Target, a bacterial transposon-transfer assisting protein: MLLPNKLYSYERSSLALMPKILRLIEHQPMQVAELYRAMQQHMDDGTDFMSAMDCLYALQAVDINDEGEVFICLSR

Starting binder, a 116-residue nanobody: QLQLVESGGGLVQAGGSMRLSCAASGSVGLSVSGWHRQAPGKQRELVAAIFEDYTLYDDSVKGRFTISRDNTKNTVYLQMNSLKVEDTAVYYCARLVVGPPGKPYWGQGTQVTVSS

Folding the sequences together gives this model.
């Protein structure tokens, strides 16, 4: 038997948040707090956002600049 | 415990093609996948990653490399075309299982050598 909350929270899971975060910042950096607020409609609480950000960091896909903004970290 | 095994590396002439595979043992459910490379004397850098329907590529490989996955085989691929000497590196696959800790699992690395 599937857990109903697990099925409905998949779309709000950290995995589903990662491509949404990337789309928001693919053309401009964003402050962490601004990004969090933009993502609130897609999540149940901040735990999934923090997990998504940790994953993006661990893969070296994003970093934070001196202004506190999240940006996509690509080799030039 | 998750284990990643890269295969498909080796020696190739410039302009050639090569396909790397990364097979994962064990079920990971929700995960993201990436390929990194480390050239001699350089830091390991992200080359390509796939996040559900969103792919990222380093600018130096865009249009030449394609990341893909086959979830039924729990395998991630990197198709490398139009290879250049500058692509010579050890290539590592990474798999990040969603949830704490958010630490990537790395494969052992496979050497890709592009000769002119």
């Amino acid at each position: 038997m599937l857990l109903p909350n697990k099925l409905y929270s998949y779309e709000r899971s950290s995995l589903a948040l990662m491509p949404k975060i990337l789309r928001l910042i693919e053309h401009q950096p964003m402050q962490v707090a601004e990004l969090y607020r933009a993502m609130q409609q897609h999540m149940d609480d901040g735990t999934d956002f923090m997990s998504a950000m940790d994953c993006l960091y661990a893969l070296q896909a994003v970093d934070i600049n001196d202004e506190g903004e999240v940006f996509i970290c690509l080799s030039r | 415990q998750l284990q990643l095994v890269e295969s498909g590396g080796g020696l190739v002439q410039a302009g050639g093609s090569m396909r790397l595979s990364c097979a994962a043992s064990g079920s990971v459910g929700l995960s993201v996948s990436g390929w990194h490379r480390q050239a001699p004397g350089k830091q390991r850098e992200l080359v390509a990653a796939i996040f559900e329907d969103y792919t990222l590529y380093d600018d130096s490989v865009k249009g030449r490399f394609t990341i893909s996955r086959d979830n039924t085989k729990n395998t991630v691929y990197l198709q490398m075309n139009s290879l250049k000497v500058e692509d010579t590196a050890v290539y590592y696959c990474a798999r990040l299982v969603v949830g704490p800790p958010g630490k990537p699992y790395w494969g052992q690395g496979t050497q890709v050598t592009v000769s002119s």

The site is a largely helical surface with a hydrophobic centre, formed by target Leu15, Met18, Pro19, Leu22, Cys55, Leu56 and Leu59. It also includes the target's charged Arg23, Glu26 and Asp54 and its stretch from Ile72 to Ser75. The starting nanobody meets it with all three complementarity-determining regions (CDRs) and framework residues His36 and Leu46. Numbering is sequential along each chain and follows no antibody scheme. All structures and binding outcomes here are predicted, not measured.

## Design 1: Tyr54→Phe

With Tyr54→Phe, predicted binding is greatly weakened relative to the starting sequence, which remains the working design. In CDR2, Tyr54 lies against target Pro19, Leu22 and Arg23 and hydrogen-bonds to Glu26. Phenylalanine lacks only the hydroxyl, yet the variant cannot be placed reliably on the target. This suggests that the bond to Glu26 helps anchor the loop.

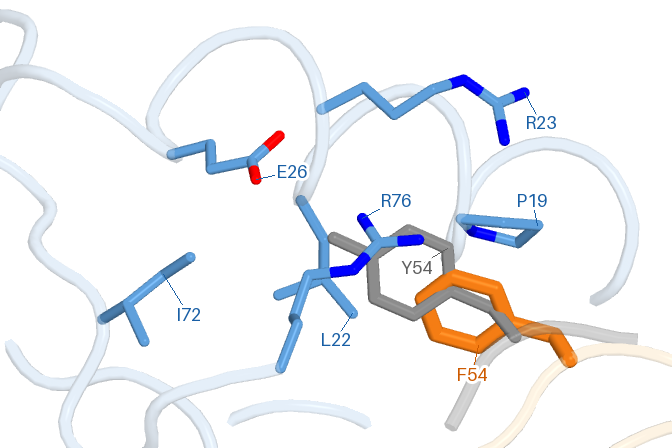
Tyr54→Phe beside target Pro19, Leu22, Arg23 and Glu26, with the old side chain in gray, the new one in orange and target residues in blue. These views use one predicted model apiece and draw its polar contacts as dashes; the text follows the consensus of the predictions, so the two can differ.

## Design 2: Asp53→Tyr

The bottom line on Asp53→Tyr is essentially unaffected binding in the model, and the mutation is not kept. CDR2 Asp53 forms a salt bridge with target Arg23, which tyrosine only grazes. Binder Leu30 gains contact with target Glu11 and Arg12, and binder Pro100 with target Tyr10, while binder Leu56 leaves target Leu22. The gains may offset the losses.

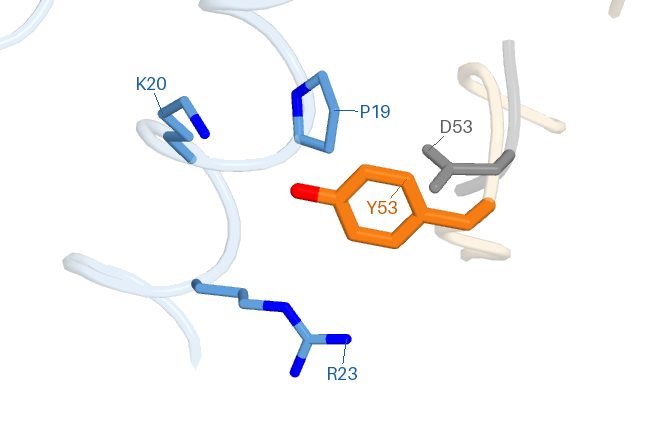
Asp53→Tyr beside target Pro19, Lys20 and Arg23.

## Design 3: Leu30→Pro and Gly102→Pro

The binder bearing Leu30→Pro and Gly102→Pro is predicted to outperform the working design and takes its place. In CDR1, position 30 gives up target Tyr10 and only brushes Leu15. In CDR3, where glycine hardly reaches target Ala58, proline rests on Asp54 and Cys55. Binder Val98 also gains target Cys55. Added CDR3 packing and stiffer loops could explain the gain, but neither mutation is tested alone.

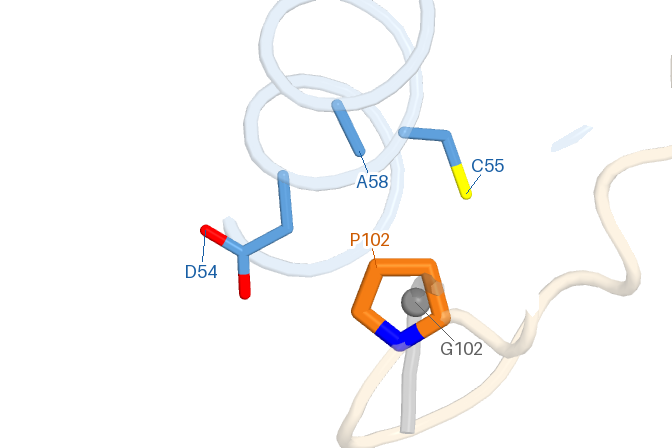
Gly102→Pro beside target Asp54, Cys55 and Ala58.

## Design 4: Ser31→Asn

With Ser31→Asn, computed binding stays about where it is, and serine is retained. Both side chains at this CDR1 position make only glancing contact with target Leu15. Exchanging one small polar residue for another at the rim appears to matter little.

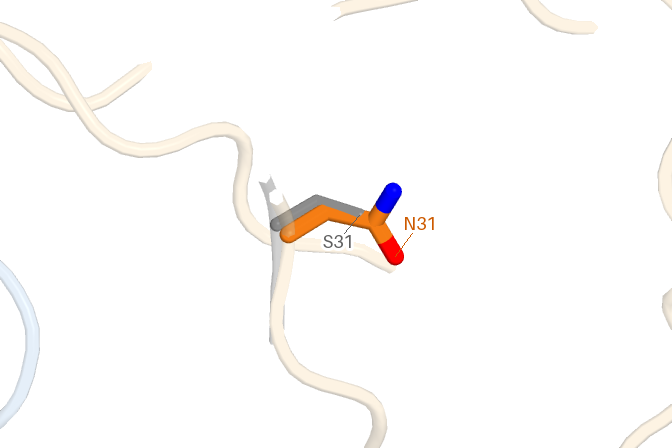
Ser31→Asn, with no target residue near enough to be drawn.

## Design 5: Tyr57→Val and Val98→Trp

For Tyr57→Val with Val98→Trp, the prediction is much weaker binding than the working design. CDR2 Tyr57 only skims target Leu74, whereas CDR3 Val98 sits against target Leu15 and Cys55. The variant yields no dependable bound structure. Tryptophan may be too large for that space, or Tyr57 may support the shape of CDR2; the two effects cannot be separated.

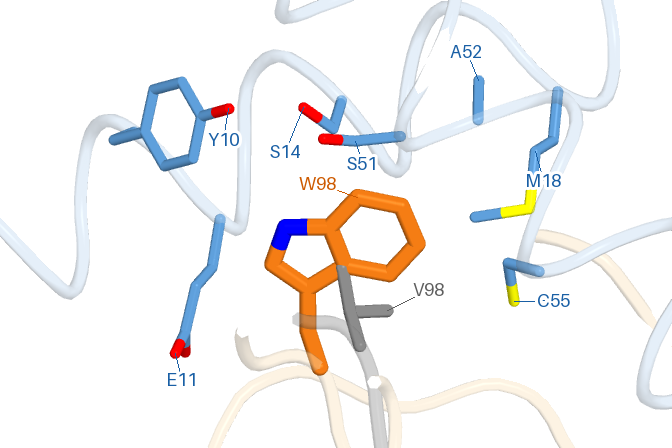
Val98→Trp among target Tyr10, Glu11, Ser14, Met18 and Cys55.

## Design 6: Glu52→Arg and Tyr54→Leu

The net result of Glu52→Arg with Tyr54→Leu is far poorer predicted binding. In CDR2, Glu52 hydrogen-bonds to target Tyr10 and touches Leu15, while Tyr54 bonds to target Glu26. The pair reverses a charge and removes both the aromatic ring and its hydroxyl, and the binder's placement becomes uncertain. Design 1 suggests that losing the tyrosine could suffice, so the effect of arginine is unresolved.

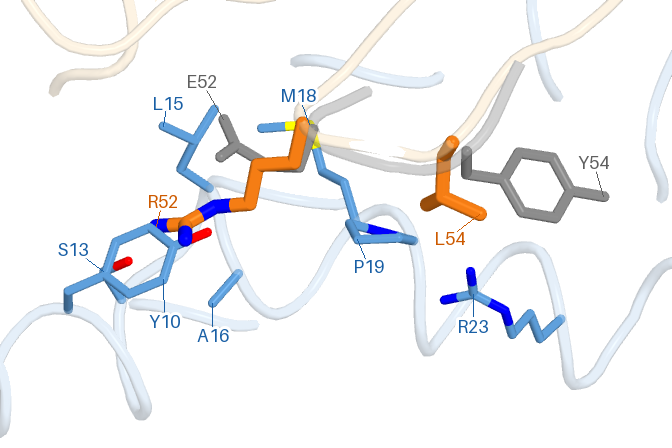
Tyr54→Leu and Glu52→Arg laid onto the earlier design's pose, near target Tyr10, Leu15, Pro19 and Arg23.

## Design 7: Tyr54→Ile

The binder bearing Tyr54→Ile is expected to underperform the working design by a wide margin. Isoleucine keeps contact with target Pro19 but loses Leu22, Arg23 and the bond to Glu26. Framework His36 also loses its hydrogen bond to the backbone of target Leu59. A short, branched side chain apparently cannot span the patch that tyrosine covers.

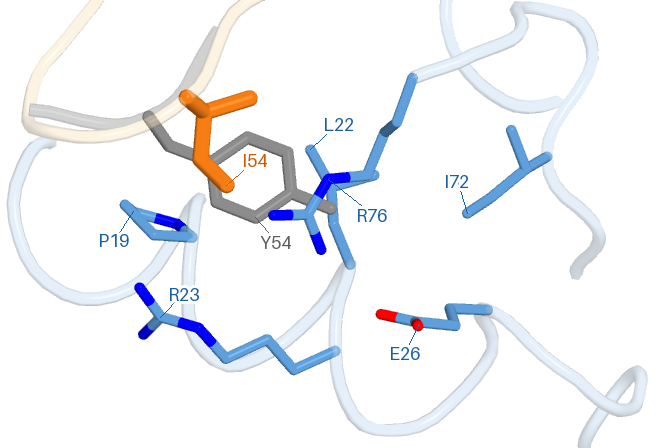
Tyr54→Ile beside target Pro19, Leu22, Arg23 and Glu26.

## Design 8: Ser31→Gly

With Ser31→Gly, modelled binding goes down sharply. Glycine, like serine, scarcely meets target Leu15. Elsewhere, binder Val32 replaces His36 in packing against target Leu59, and binder Phe51 gains target Pro19. These small changes do not explain the drop, although glycine may make CDR1 too flexible.

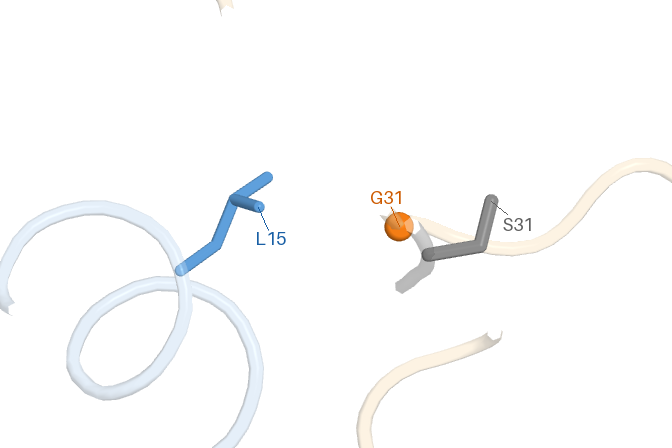
Ser31→Gly beside target Leu15.

## Design 9: Phe51→Val

For Phe51→Val, predicted binding is improved, and this variant becomes the working design. CDR2 Phe51 contacts target Met18, Leu22, Leu56 and Leu59, and valine keeps all but Leu59. Binder Leu56, Leu96 and Val98 gain target Leu22, Leu59 and Met18 respectively, though some other contacts lapse. A smaller hydrophobic residue may let its neighbours settle closer to the centre of the site.

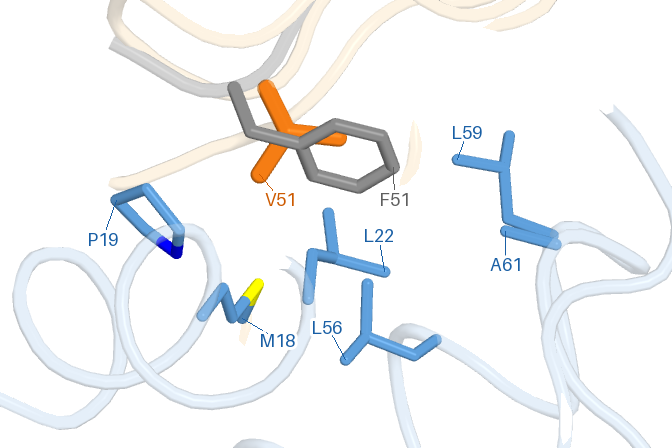
Phe51→Val among target Met18, Leu22, Leu56 and Leu59.

## Design 10: Asp53→Pro

The bottom line on Asp53→Pro is much poorer computed binding. The salt bridge to target Arg23 gives way to contact with Pro19. Both binder neighbours are affected: Glu52 loses target Leu15 and Pro19, and Tyr54 loses its bond to target Glu26. Since design 2 tolerates losing the salt bridge, proline's constraint on the CDR2 backbone is probably a large part of the cost.

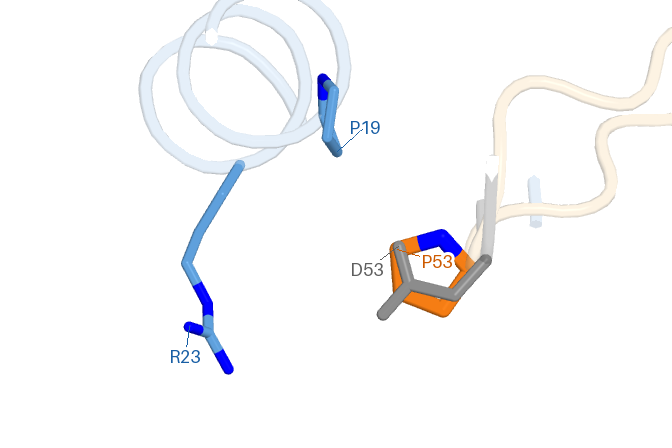
Asp53→Pro beside target Pro19 and Arg23.

## Design 11: Tyr54→Ile and Leu56→Phe

The binder bearing Tyr54→Ile and Leu56→Phe falls far below the working design in the prediction. Ile54 touches target Pro19, Arg23 and Arg76 but cannot bond to Glu26. Also in CDR2, Phe56 keeps leucine's contacts with target Leu22 and Leu74 and adds Ile72, Ser75 and Arg76. This broader packing does not rescue a mutation that is already unfavorable alone in design 7.

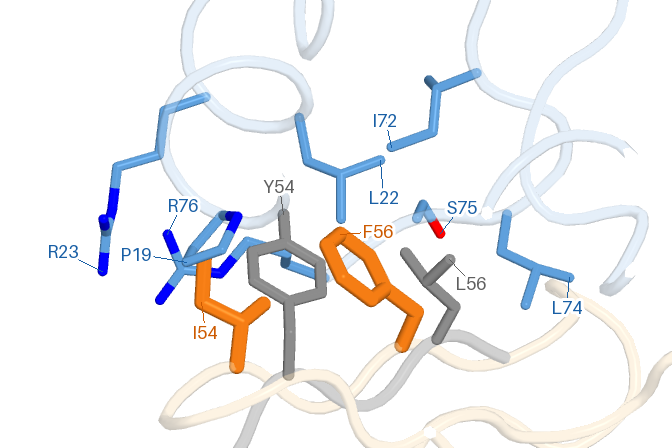
Tyr54→Ile and Leu56→Phe beside target Pro19, Leu22, Arg23, Ile72, Leu74 and Arg76.

## Design 12: Val51→Tyr and Leu96→Ala

With Val51→Tyr and Leu96→Ala, expected binding drops steeply. Binder Val51 rests on target Met18, Leu22 and Leu56, and CDR3 Leu96 covers target Cys55, Ala58 and Leu59. No trustworthy complex emerges for the variant. Tyrosine may crowd the first patch and bury a hydroxyl there, while alanine may leave the second underfilled. Either or both could be responsible.

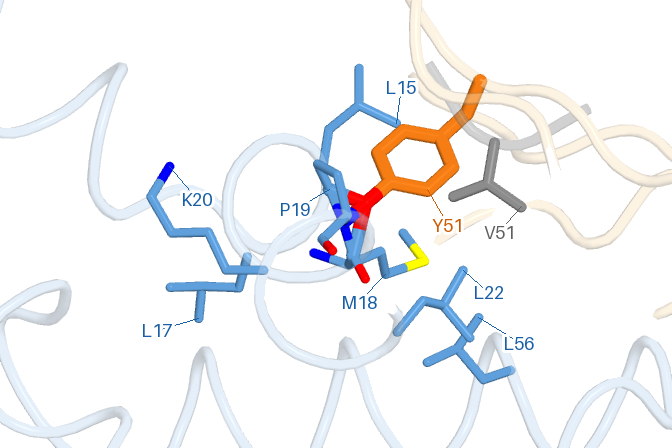
Val51→Tyr among target Leu15, Met18, Pro19, Leu22 and Leu56.

## Design 13: Asp53→Ile

For Asp53→Ile, modelled binding is weakened relative to the working design. The salt bridge to target Arg23 disappears, and isoleucine finds no lasting partner. Binder Leu56 gains target Ile72, but this may compensate less well than the gains in design 2. The penalty is smaller than with proline, consistent with Tyr54 keeping its hydrogen bond.

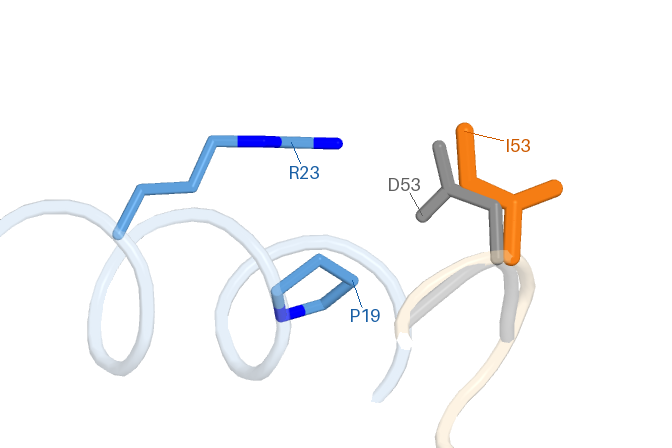
Asp53→Ile beside target Pro19 and Arg23.

## Design 14: Val32→Trp

The net result of Val32→Trp is far poorer predicted binding. CDR1 Val32 touches target Met18, whereas tryptophan also reaches target Leu22, Leu56, Leu59 and Ala61. The binder shifts, and its Val51 loses target Met18 and Leu22. The large ring seems to compete for a surface that Val51 already occupies, so its extra contacts come at the expense of the existing fit.

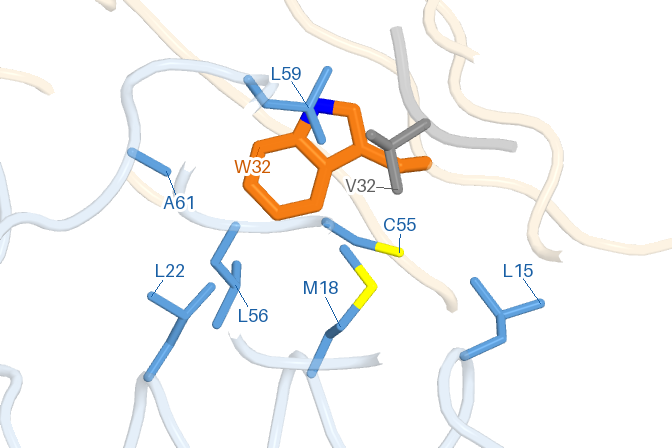
Val32→Trp among target Met18, Leu22, Leu56, Leu59 and Ala61.

## Design 15: Leu56→Ile and Leu96→Asp

The binder bearing Leu56→Ile and Leu96→Asp is computed to underperform the working design severely. Ile56 preserves the contacts with target Leu22 and Leu74. Asp96 still touches target Cys55 but trades packing against Ala58 and Leu59 for a hydrogen bond to the Leu59 backbone. Burying a charge on this nonpolar patch is the likelier cost, although it is not tested separately.

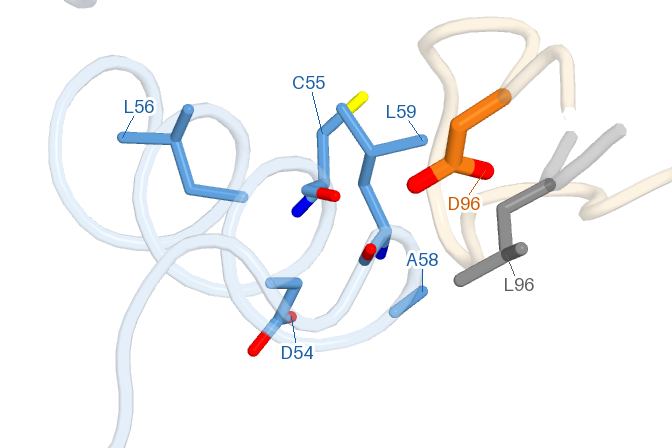
Leu96→Asp beside target Asp54, Cys55, Ala58 and Leu59.

## Design 16: Asp53→Ser and Leu56→Phe

With Asp53→Ser and Leu56→Phe, predicted binding goes down greatly. Ser53 loses the salt bridge to target Arg23 and forms no stable contact, while Phe56 adds target Arg76 to Leu22 and Leu74. Between them, binder Tyr54 loses target Leu22 and its bond to Glu26. As in design 10, disturbing the tyrosine may explain the loss, but either mutation could be the cause.

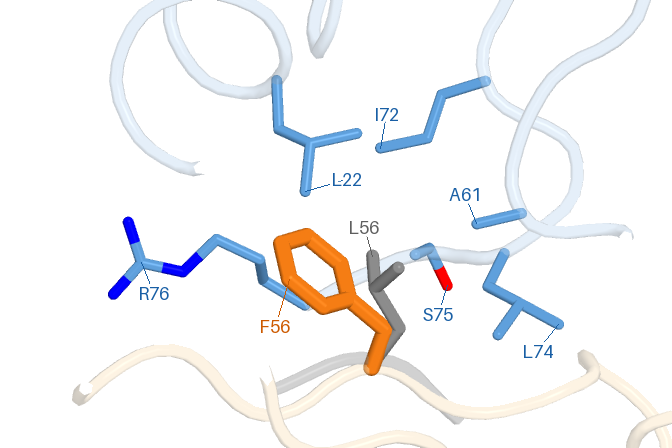
Leu56→Phe beside target Leu22, Ile72, Leu74 and Arg76.

## Design 17: Leu96→Val and Pro102→Met

For Leu96→Val with Pro102→Met, predicted binding is improved relative to the working design, and both CDR3 mutations are kept. Valine retains leucine's contacts with target Cys55, Ala58 and Leu59. Methionine holds target Asp54 and Cys55 and adds Ala58. A compact residue and a longer, flexible one may together cover this helix better, though neither can be credited alone.

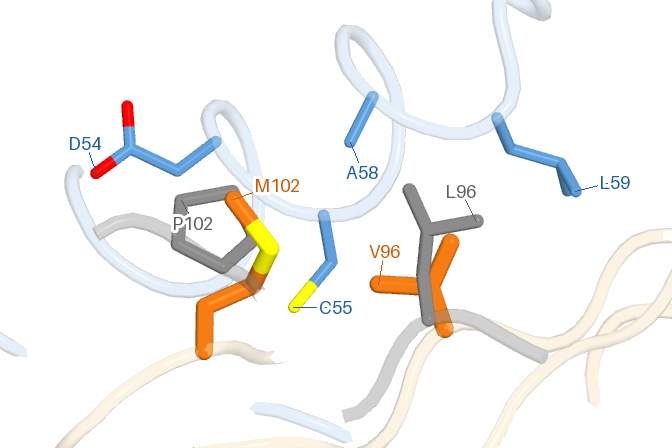
Leu96→Val and Pro102→Met beside target Asp54, Cys55, Ala58 and Leu59.

## Best design

Design 17 is the best overall, with predicted binding far better than the start. It carries Leu30→Pro, Phe51→Val, Leu96→Val and, by way of proline, Gly102→Met.

Sequence: QLQLVESGGGLVQAGGSMRLSCAASGSVGPSVSGWHRQAPGKQRELVAAIVEDYTLYDDSVKGRFTISRDNTKNTVYLQMNSLKVEDTAVYYCARVVVGPPMKPYWGQGTQVTVSS

Its complex is modelled with confidence. CDR2 runs across the target from Leu15 and Met18 to Ser75, which hydrogen-bonds to binder Asp58, and CDR3 covers the target helix around Cys55.

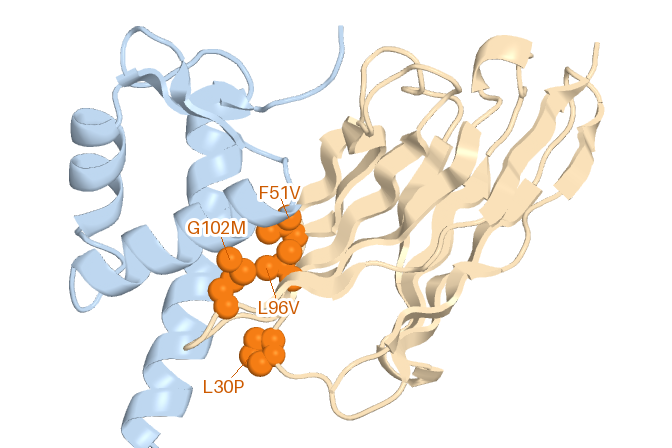
The whole final complex, with the target in pale blue, the binder in pale orange and side chains that differ from the start as orange spheres.

## What the target wants from a binder

The predictions most consistently favor tyrosine at binder position 54, with its ring against target Pro19, Leu22 and Arg23 and its hydroxyl bonded to Glu26. Every design that replaces it or breaks that bond fares far worse. Binder Asp53 suits target Arg23, although tyrosine is tolerated there in the starting sequence.

On the hydrophobic surface, the predictions favor modestly sized nonpolar side chains: valine at binder positions 32 and 51, leucine at 56, and valine or leucine at 96. The improved designs also place proline or methionine at 102, against target Asp54 and Cys55. Binder His36 and Asp58 add hydrogen bonds to the target backbone, though neither is varied.

The predictions disfavor tryptophan at binder position 32, glycine at 31, and proline or isoleucine at 53. Paired mutations also argue, less firmly, against tyrosine at 51, phenylalanine at 56, tryptophan at 98, and alanine or aspartate at 96. Overall, they favor a close fit that leaves Tyr54 in place over extra contacts gained through bulk.